Designing a minibinder against a Demequina heme-binding protein

The binder covered a surface of helices and loops on a heme-binding protein from Demequina, where methionine, leucine and aromatic side chains lay among arginines and glutamates.

Target sequence: MSAAPAEPQPAVDRRTQLELQDAELTLARFDLDDAWWLGSWIVAHSREHSYRVAVDIRRVNQVLFHAALPGATPDNEHWIAQKSATCLRMERASSLVSLQFEAMGLDPLRGWLPEGALAAGGSVPIKVTGAGTVAAVTVSGLSSDDDHDVAVAALEALREHQG

Starting sequence of the 91-residue binder: MSDDDYTEEEIKEAKYIAMRVLLDVFAEGLAEAIKSLSPEELAVFAAYHQRVAARLLAEGESREAVKARIRVLMKEHLVNPRAFLEAVARQ

Co-folded model of the target and the binder:
Amino acid sequence: MSAAPAEPQPAVDRRTQLELQDAELTLARFDLDDAWWLGSWIVAHSREHSYRVAVDIRRVNQVLFHAALPGATPDNEHWIAQKSATCLRMERASSLVSLQFEAMGLDPLRGWLPEGALAAGGSVPIKVTGAGTVAAVTVSGLSSDDDHDVAVAALEALREHQG
Amino acid sequence: MSDDDYTEEEIKEAKYIAMRVLLDVFAEGLAEAIKSLSPEELAVFAAYHQRVAARLLAEGESREAVKARIRVLMKEHLVNPRAFLEAVARQ
Repeated sequence: MSAAPAEPQPAVDRRTQLELQDAELTLARFDLDDAWWLGSWIVAHSREHSYRVAVDIRRVNQVLFHAALPGATPDNEHWIAQKSATCLRMERASSLVSLQFEAMGLDPLRGWLPEGALAAGGSVPIKVTGAGTVAAVTVSGLSSDDDHDVAVAALEALREHQG
Repeated sequence: MSDDDYTEEEIKEAKYIAMRVLLDVFAEGLAEAIKSLSPEELAVFAAYHQRVAARLLAEGESREAVKARIRVLMKEHLVNPRAFLEAVARQ
């Protein structure tokens, strides 16, 4: 008597979840005080959980917040640069770009993405009602899914804070 | 008399716009139309819209206006993508 192997299904379910999240997660505003609040929340949360991460919030041409916590490495900085560029250029989470690209079979168009765009999740767009994507928040140092989920939790906390 | 010369930056930005809009329309319920295209057909579809985006950027339209225009065009062309692509191939 043998057990059937567990069926894999997370990629399809995950893409759908991230598409819904992308559609629903918007803020009323995002100024430099909000960027400080958001970055500080992630730092405090990460310290509480002993996460060895780097945290970054940026617009296309402006870093708004950046912190490397104990245990972060220079490799984290490399991934932040690639993840955030992907998020800002494609106006969606870096995890979602990878999932959508795979689902569409876009291999002939790989060169149309920013360098490293398919490598890692963990950058999430900061979207403002009426303005679209205005910045990206990026976590680097956990698993791809956990980096993403920390960033989303932080944005949900900021939205709750804004009322 | 229009100036059709494109800078390398305009070409790169046009590719990003075309890709971004393609990902948008896929998520917005046109996934089956897009997936009905072979990889080669999809590359032709994307290249057509990149060329339109590059032209509009070179004409001085904003990134947001170009994105909105490309979105309308892609949706129109996805109503019958094979007929569109056959017409493109004959040119």

The binder's first helix ran across target Met90, Phe101 and Met104, with binder Arg20 and Asp24 forming salt bridges to target Glu91 and Arg92. Its third helix met target Leu106 and Trp112. All structures and outcomes here were predicted by computer, and none was checked by experiment. Each design was made by mutating the best binder so far, called the baseline.

Once Lys15→Asp, Pro39→Ile and Leu42→Trp were introduced, the binder was predicted to bind far more loosely. In the first helix, Asp15 lost the lysine's packing against target Trp112. In the third, Ile39 only grazed target Gly105 and Leu106, while Trp42 kept the leucine's contact with Leu106. The lost packing may have mattered, but the three effects could not be separated.

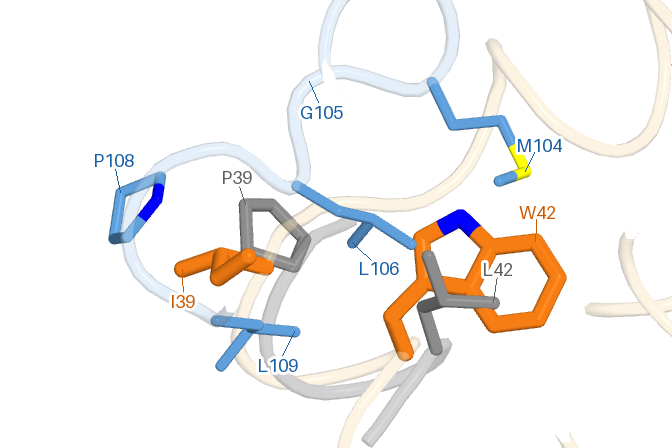
Leu42→Trp and Pro39→Ile near target Met104, Gly105 and Leu106, with old side chains gray, new ones orange and target residues blue. In every panel, a dashed line is a polar contact in that particular model; the text goes by what most predictions agree on, which may be fewer bonds.

Leu23→Met left the binder's predicted hold tighter than the baseline's. From the first helix, the leucine had touched target Arg92, Gln100 and Met104. Methionine kept these, added Met90, Val97 and Phe101, and gained a backbone hydrogen bond to Gln100. Its longer, flexible chain probably reached farther into this largely nonpolar patch. This design became the baseline.

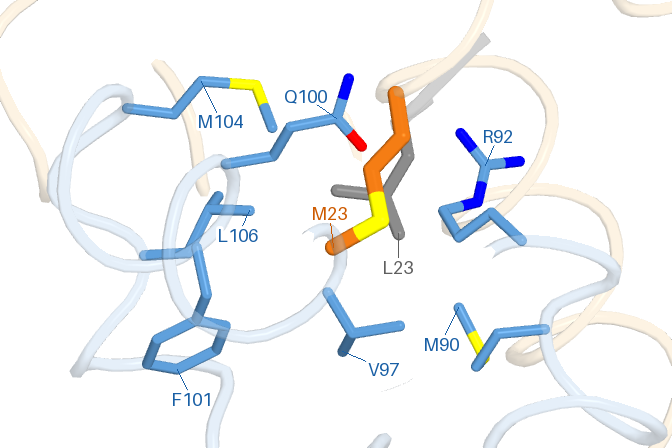
Leu23→Met among target Met90, Arg92, Val97, Gln100, Phe101 and Met104.

With Ala43→Leu, affinity was expected to decrease. This third-helix position traded target Leu109 for Leu106 and Trp112. Elsewhere, binder Glu13 lost its salt bridge to target Arg89, and binder Leu22 left target Leu106. The extra bulk apparently rearranged the contacts without a net benefit in this setting.

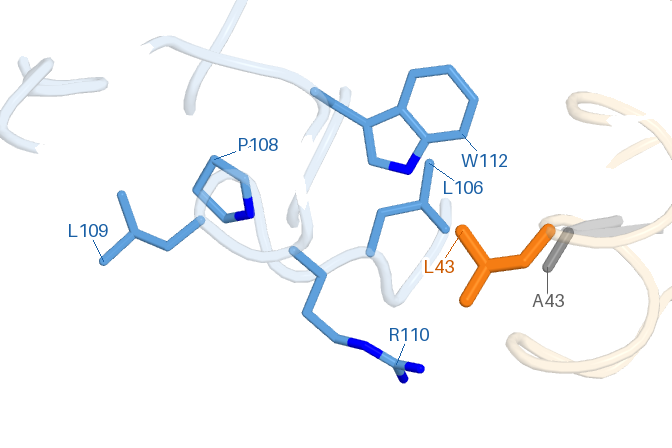
Ala43→Leu beside target Leu106, Leu109 and Trp112.

The modelled affinity of the Tyr16→Glu design declined sharply relative to the baseline. The tyrosine, in the first helix, had rested on target Arg89, Leu113 and Pro114. Glutamate exchanged Leu113 for Met90 and formed no salt bridge with Arg89, while binder Lys15 came away from target Trp112. A charged group was probably a poor substitute for a broad ring here.

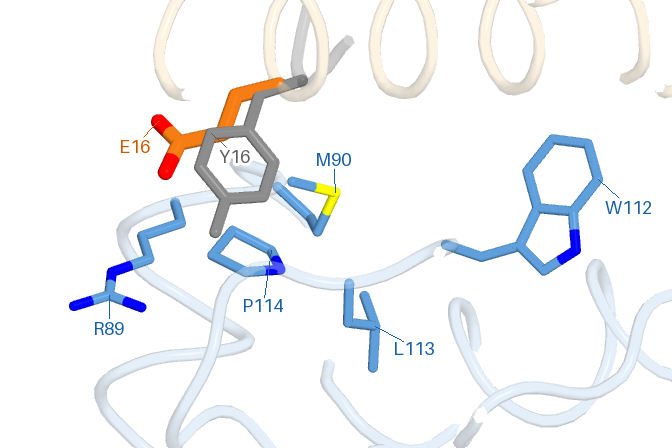
Tyr16→Glu near target Arg89, Met90, Leu113 and Pro114.

Against the baseline, the design with Lys15→Phe, Met19→Ile and Ala43→Ile ranked far lower for predicted binding. Phe15 still met target Trp112, and Ile43 shifted from target Leu109 to Pro108. Binder Met19, in the first helix, had reached target Met90, Leu106, Leu109, Trp112 and Leu113, whereas the shorter, branched isoleucine kept only Met90 and Trp112. That reduced reach was one plausible contributor.

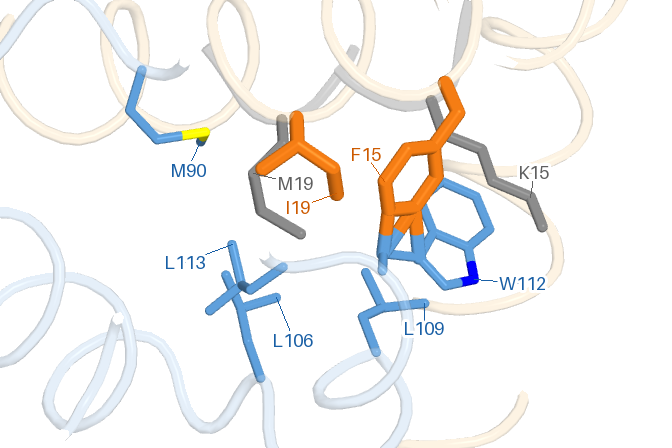
Met19→Ile and Lys15→Phe near target Met90, Leu106, Leu109, Trp112 and Leu113.

Tyr16→Phe greatly weakened predicted binding. Without the hydroxyl, the ring kept target Arg89, Leu113 and Pro114 and added Met90, so its own contacts did not explain the drop. The cost may have lain nearby, where binder Lys15, Met19 and Leu22 lost target Trp112, Leu109 and Leu106, respectively.

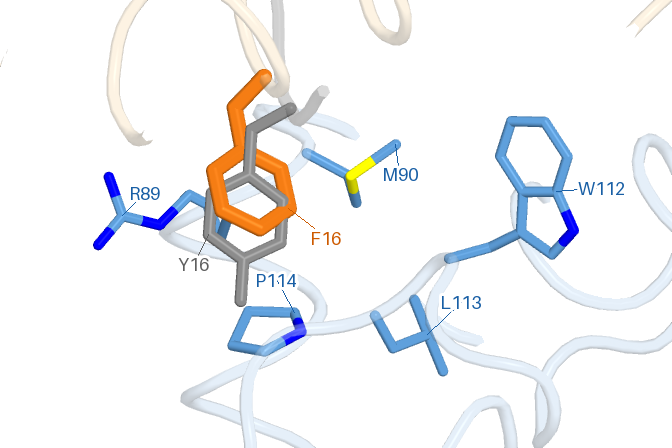
Tyr16→Phe beside target Arg89, Met90, Leu113 and Pro114.

Once Phe26→Tyr was made, the modelled binder bound far more loosely. Both rings reached from the first helix to target Arg15, Ala103 and Met104. The added hydroxyl found no hydrogen-bond partner on the target and may have been awkward to accommodate. Binder Lys15, Met19 and Leu22 again lost the same contacts.

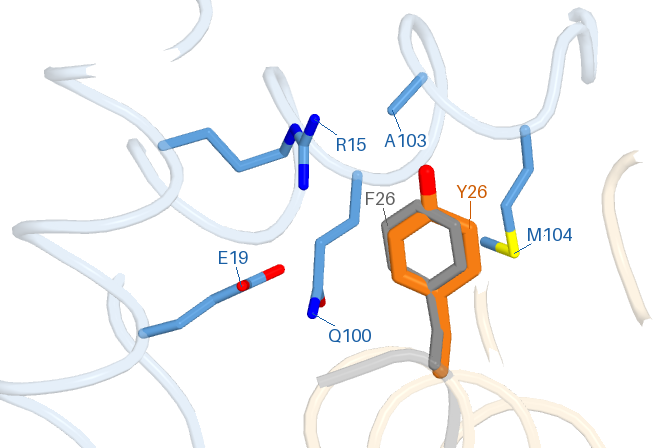
Phe26→Tyr near target Arg15, Ala103 and Met104.

Together, Tyr16→Phe, Ala43→Leu and Ala46→His left the predicted hold tighter than the baseline's. Phe16 kept target Arg89 and exchanged Leu113 and Pro114 for Met90 and Trp112. In the third helix, Leu43 met target Leu106 instead of Leu109, and His46 packed against target Trp112, as the alanine had. Binder Lys15 also gained a hydrogen bond to the backbone of target Gly111.

The first two mutations had each been unfavorable alone, so their effects evidently depended on context, perhaps on how the group enclosed target Trp112. His46 was never tried alone and could not take sole credit. All three mutations entered the new baseline.

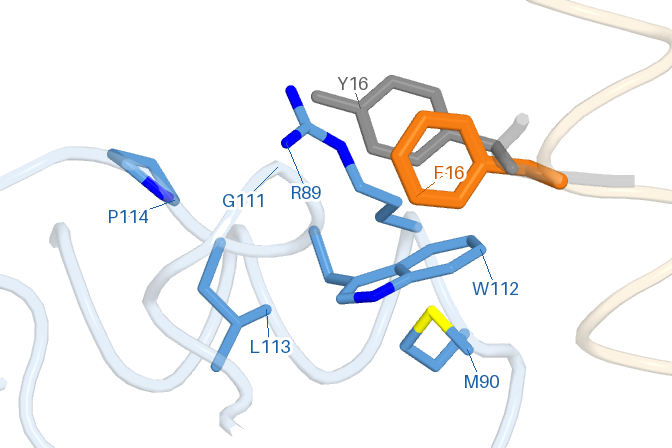
Tyr16→Phe near target Arg89, Met90, Gly111 and Trp112.

With Leu42→Pro, affinity was expected to fall steeply. The leucine had spanned target Met104 and Leu106, but proline kept only Leu106, and binder Pro39 lost target Gly105. Proline lacks the backbone hydrogen that helical bonding requires, so it may also have distorted the third helix.

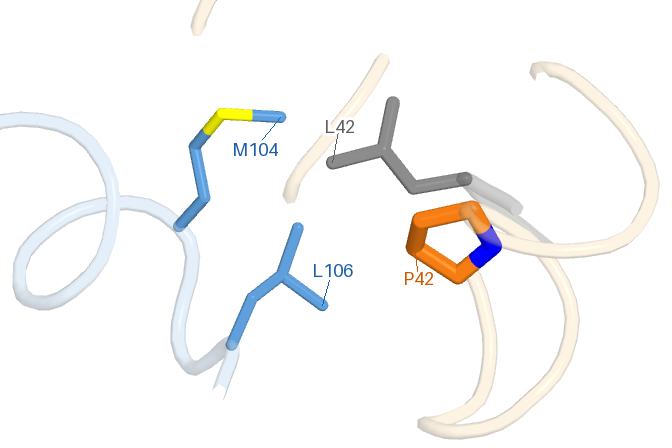
Leu42→Pro beside target Met104 and Leu106.

Computed affinity for the design with Lys12→Thr, Lys15→Asp and Ala27→Val dropped far below the baseline's. In the first helix, Thr12 removed a positive charge close to target Arg89, and Val27 kept the alanine's contact with target Glu19. Asp15, however, lost the hydrogen bond to target Gly111 and scarcely reached Trp112. Any relief of repulsion seemed outweighed, though no mutation was isolated.

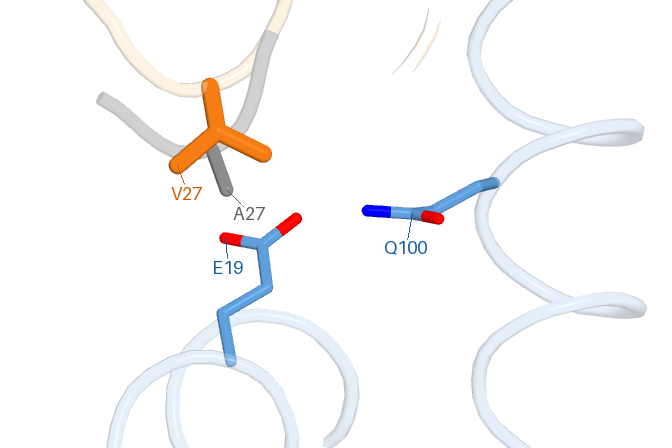
Ala27→Val near target Glu19 and Gln100.

Compared with the baseline, Ala27→Gly ranked lower for predicted binding. Removing the methyl group ended the contact with target Glu19, and glycine may have loosened the helix. Binder Phe16 lost target Trp112 and binder Arg20 lost its hydrogen bond to target Arg89. New salt bridges from binder Glu9 and Glu13 to that arginine apparently did not compensate.

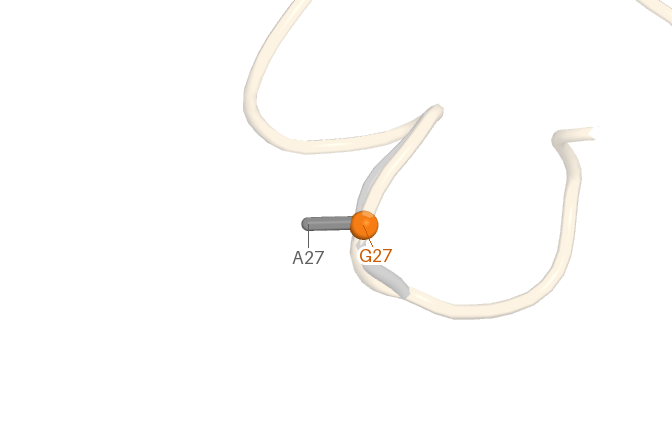
Ala27→Gly, with the old binder laid onto the new pose and no target residue close enough to draw.

Lys15→Arg, Ile34→Leu and Ala46's replacement changed again by His46→Trp together weakened predicted binding greatly. The binder's new Arg15 kept the hydrogen bond to target Gly111 but left Trp112, which Trp46 touched as histidine had. In the second helix, Leu34 lost the isoleucine's contact with target Met104. Similar chemistry did not preserve the packing, although each mutation's share remained unknown.

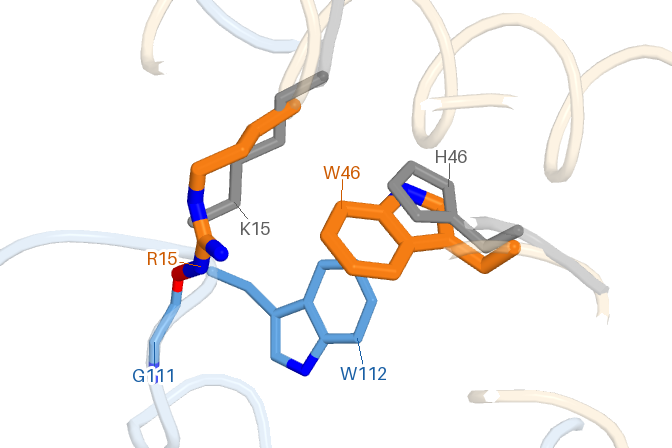
Lys15→Arg and His46→Trp near target Gly111 and Trp112.

Once Arg20→His, Asp24→Glu and Leu43→Asp were combined, the binder was predicted to bind much more loosely. His20 still touched target Met90 and Glu91, but lost the salt bridge to Glu91 and hydrogen-bonded to the backbone of Met90 instead of Arg89. Glu24 kept its negative charge yet lost the bridge to target Arg92. Asp43 left target Leu106 for Trp112. Breaking both charge pairs probably contributed.

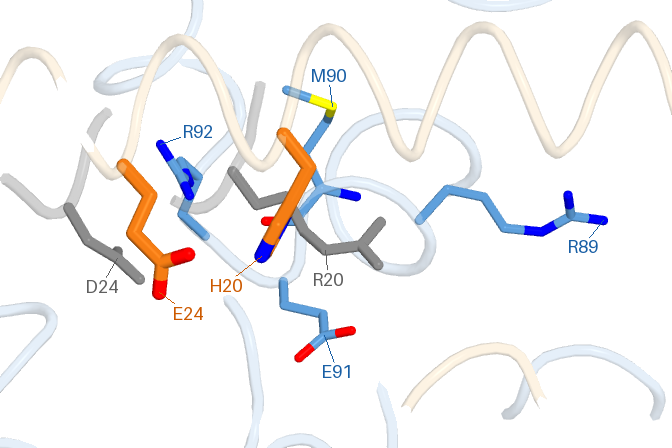
Arg20→His and Asp24→Glu facing target Arg89, Met90, Glu91 and Arg92.

Phe16→Lys left the predicted hold far looser than the baseline's. The ring had packed against target Arg89, Met90 and Trp112. With lysine the complex could not be modelled reliably, so its contacts were unknown. Losing the ring and placing a positive charge near Arg89 were both possible causes.

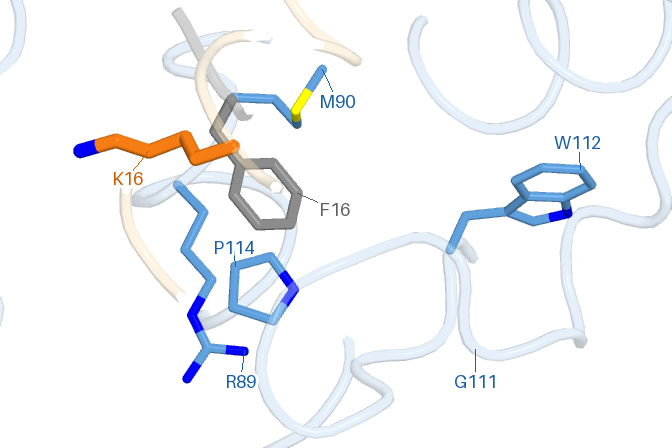
Phe16→Lys near target Arg89, Met90 and Trp112.

With Lys15→Leu, affinity was expected to decrease. Leucine still packed against target Trp112, but its side chain could not donate a hydrogen bond to Gly111. Lysine probably suited this site because it offered both a hydrocarbon stem and a polar tip.

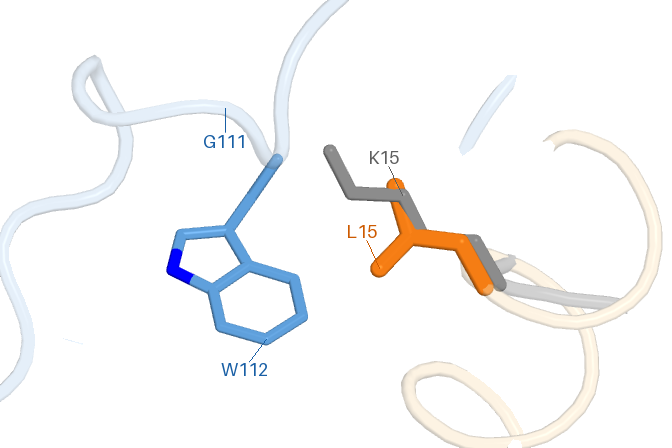
Lys15→Leu beside target Gly111 and Trp112.

The modelled affinity of the Lys35→Gly design declined relative to the baseline. The lysine had sat close to the like-charged target Arg15, and glycine made no lasting contact. Removing a repulsion did not explain the decline; glycine may instead have destabilized the binder's second helix.

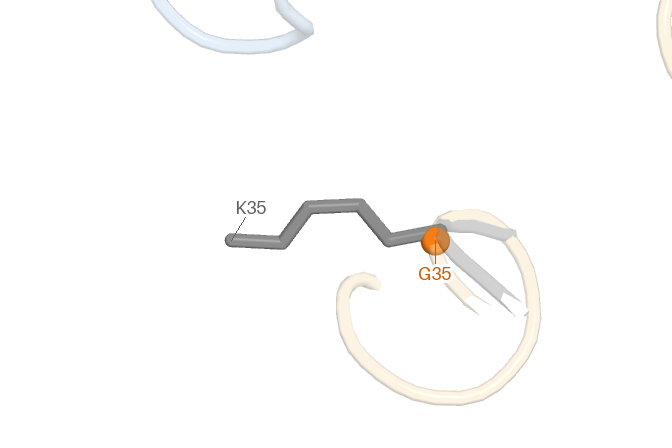
Lys35→Gly, with the old binder laid onto the new pose and no target residue near enough to show.

Set against the baseline, the design with Lys12→Arg, Arg20→Ala and Ile34→Phe ranked lower for predicted binding. Arg12 met target Pro114, where the lysine had been near Arg89. Ala20 kept only target Met90, giving up the arginine's salt bridge and hydrogen bonds, and Phe34 lost target Met104. The whole binder also shifted, which made individual causes hard to assign.

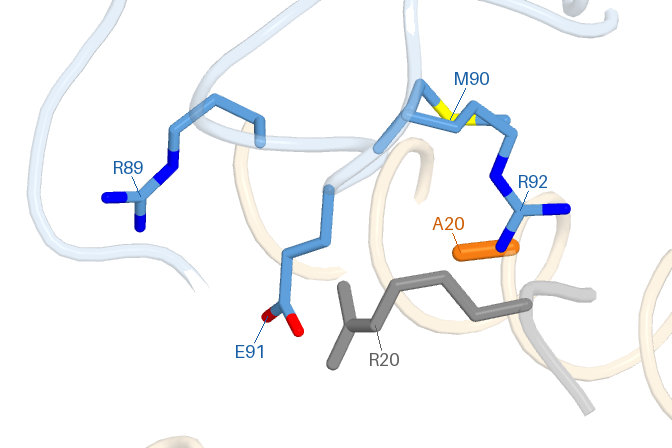
Arg20→Ala near target Arg89, Met90, Glu91 and Arg92.

The best design overall carried Leu23→Met, Tyr16→Phe, Ala43→Leu and Ala46→His. It ranked far above the starting binder for predicted binding, and its interface was modelled with confidence.

Final binder sequence: MSDDDYTEEEIKEAKFIAMRVLMDVFAEGLAEAIKSLSPEELLVFHAYHQRVAARLLAEGESREAVKARIRVLMKEHLVNPRAFLEAVARQ

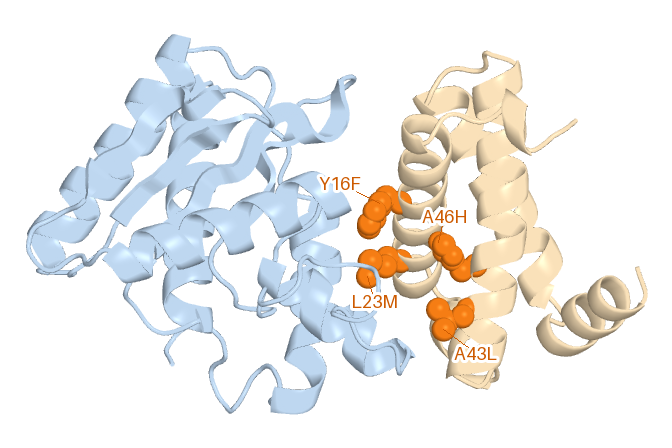
The final complex, with the target pale blue, the binder pale orange and side chains that differ from the start as orange spheres.

For this target, the predictions favored a nonpolar center carried by the binder's first helix. Flexible methionines at binder positions 19 and 23 covered target Met90 and Phe101, with the clearest evidence for Met23. Binder Phe26, Ile34 and Leu42 gathered around target Met104. Phe16, Leu43 and His46 were favored as a set, against target Trp112 and Leu106.

Around that center, the predictions favored Lys15 for target Gly111 and Trp112, and Ala27 against target Glu19. They also supported keeping binder Arg20 and Asp24 paired with target Glu91 and Arg92, though these were changed only in combinations. They argued against a charge at binder position 16, a hydroxyl on the ring at 26, glycine at 27 or 35, and proline at 42.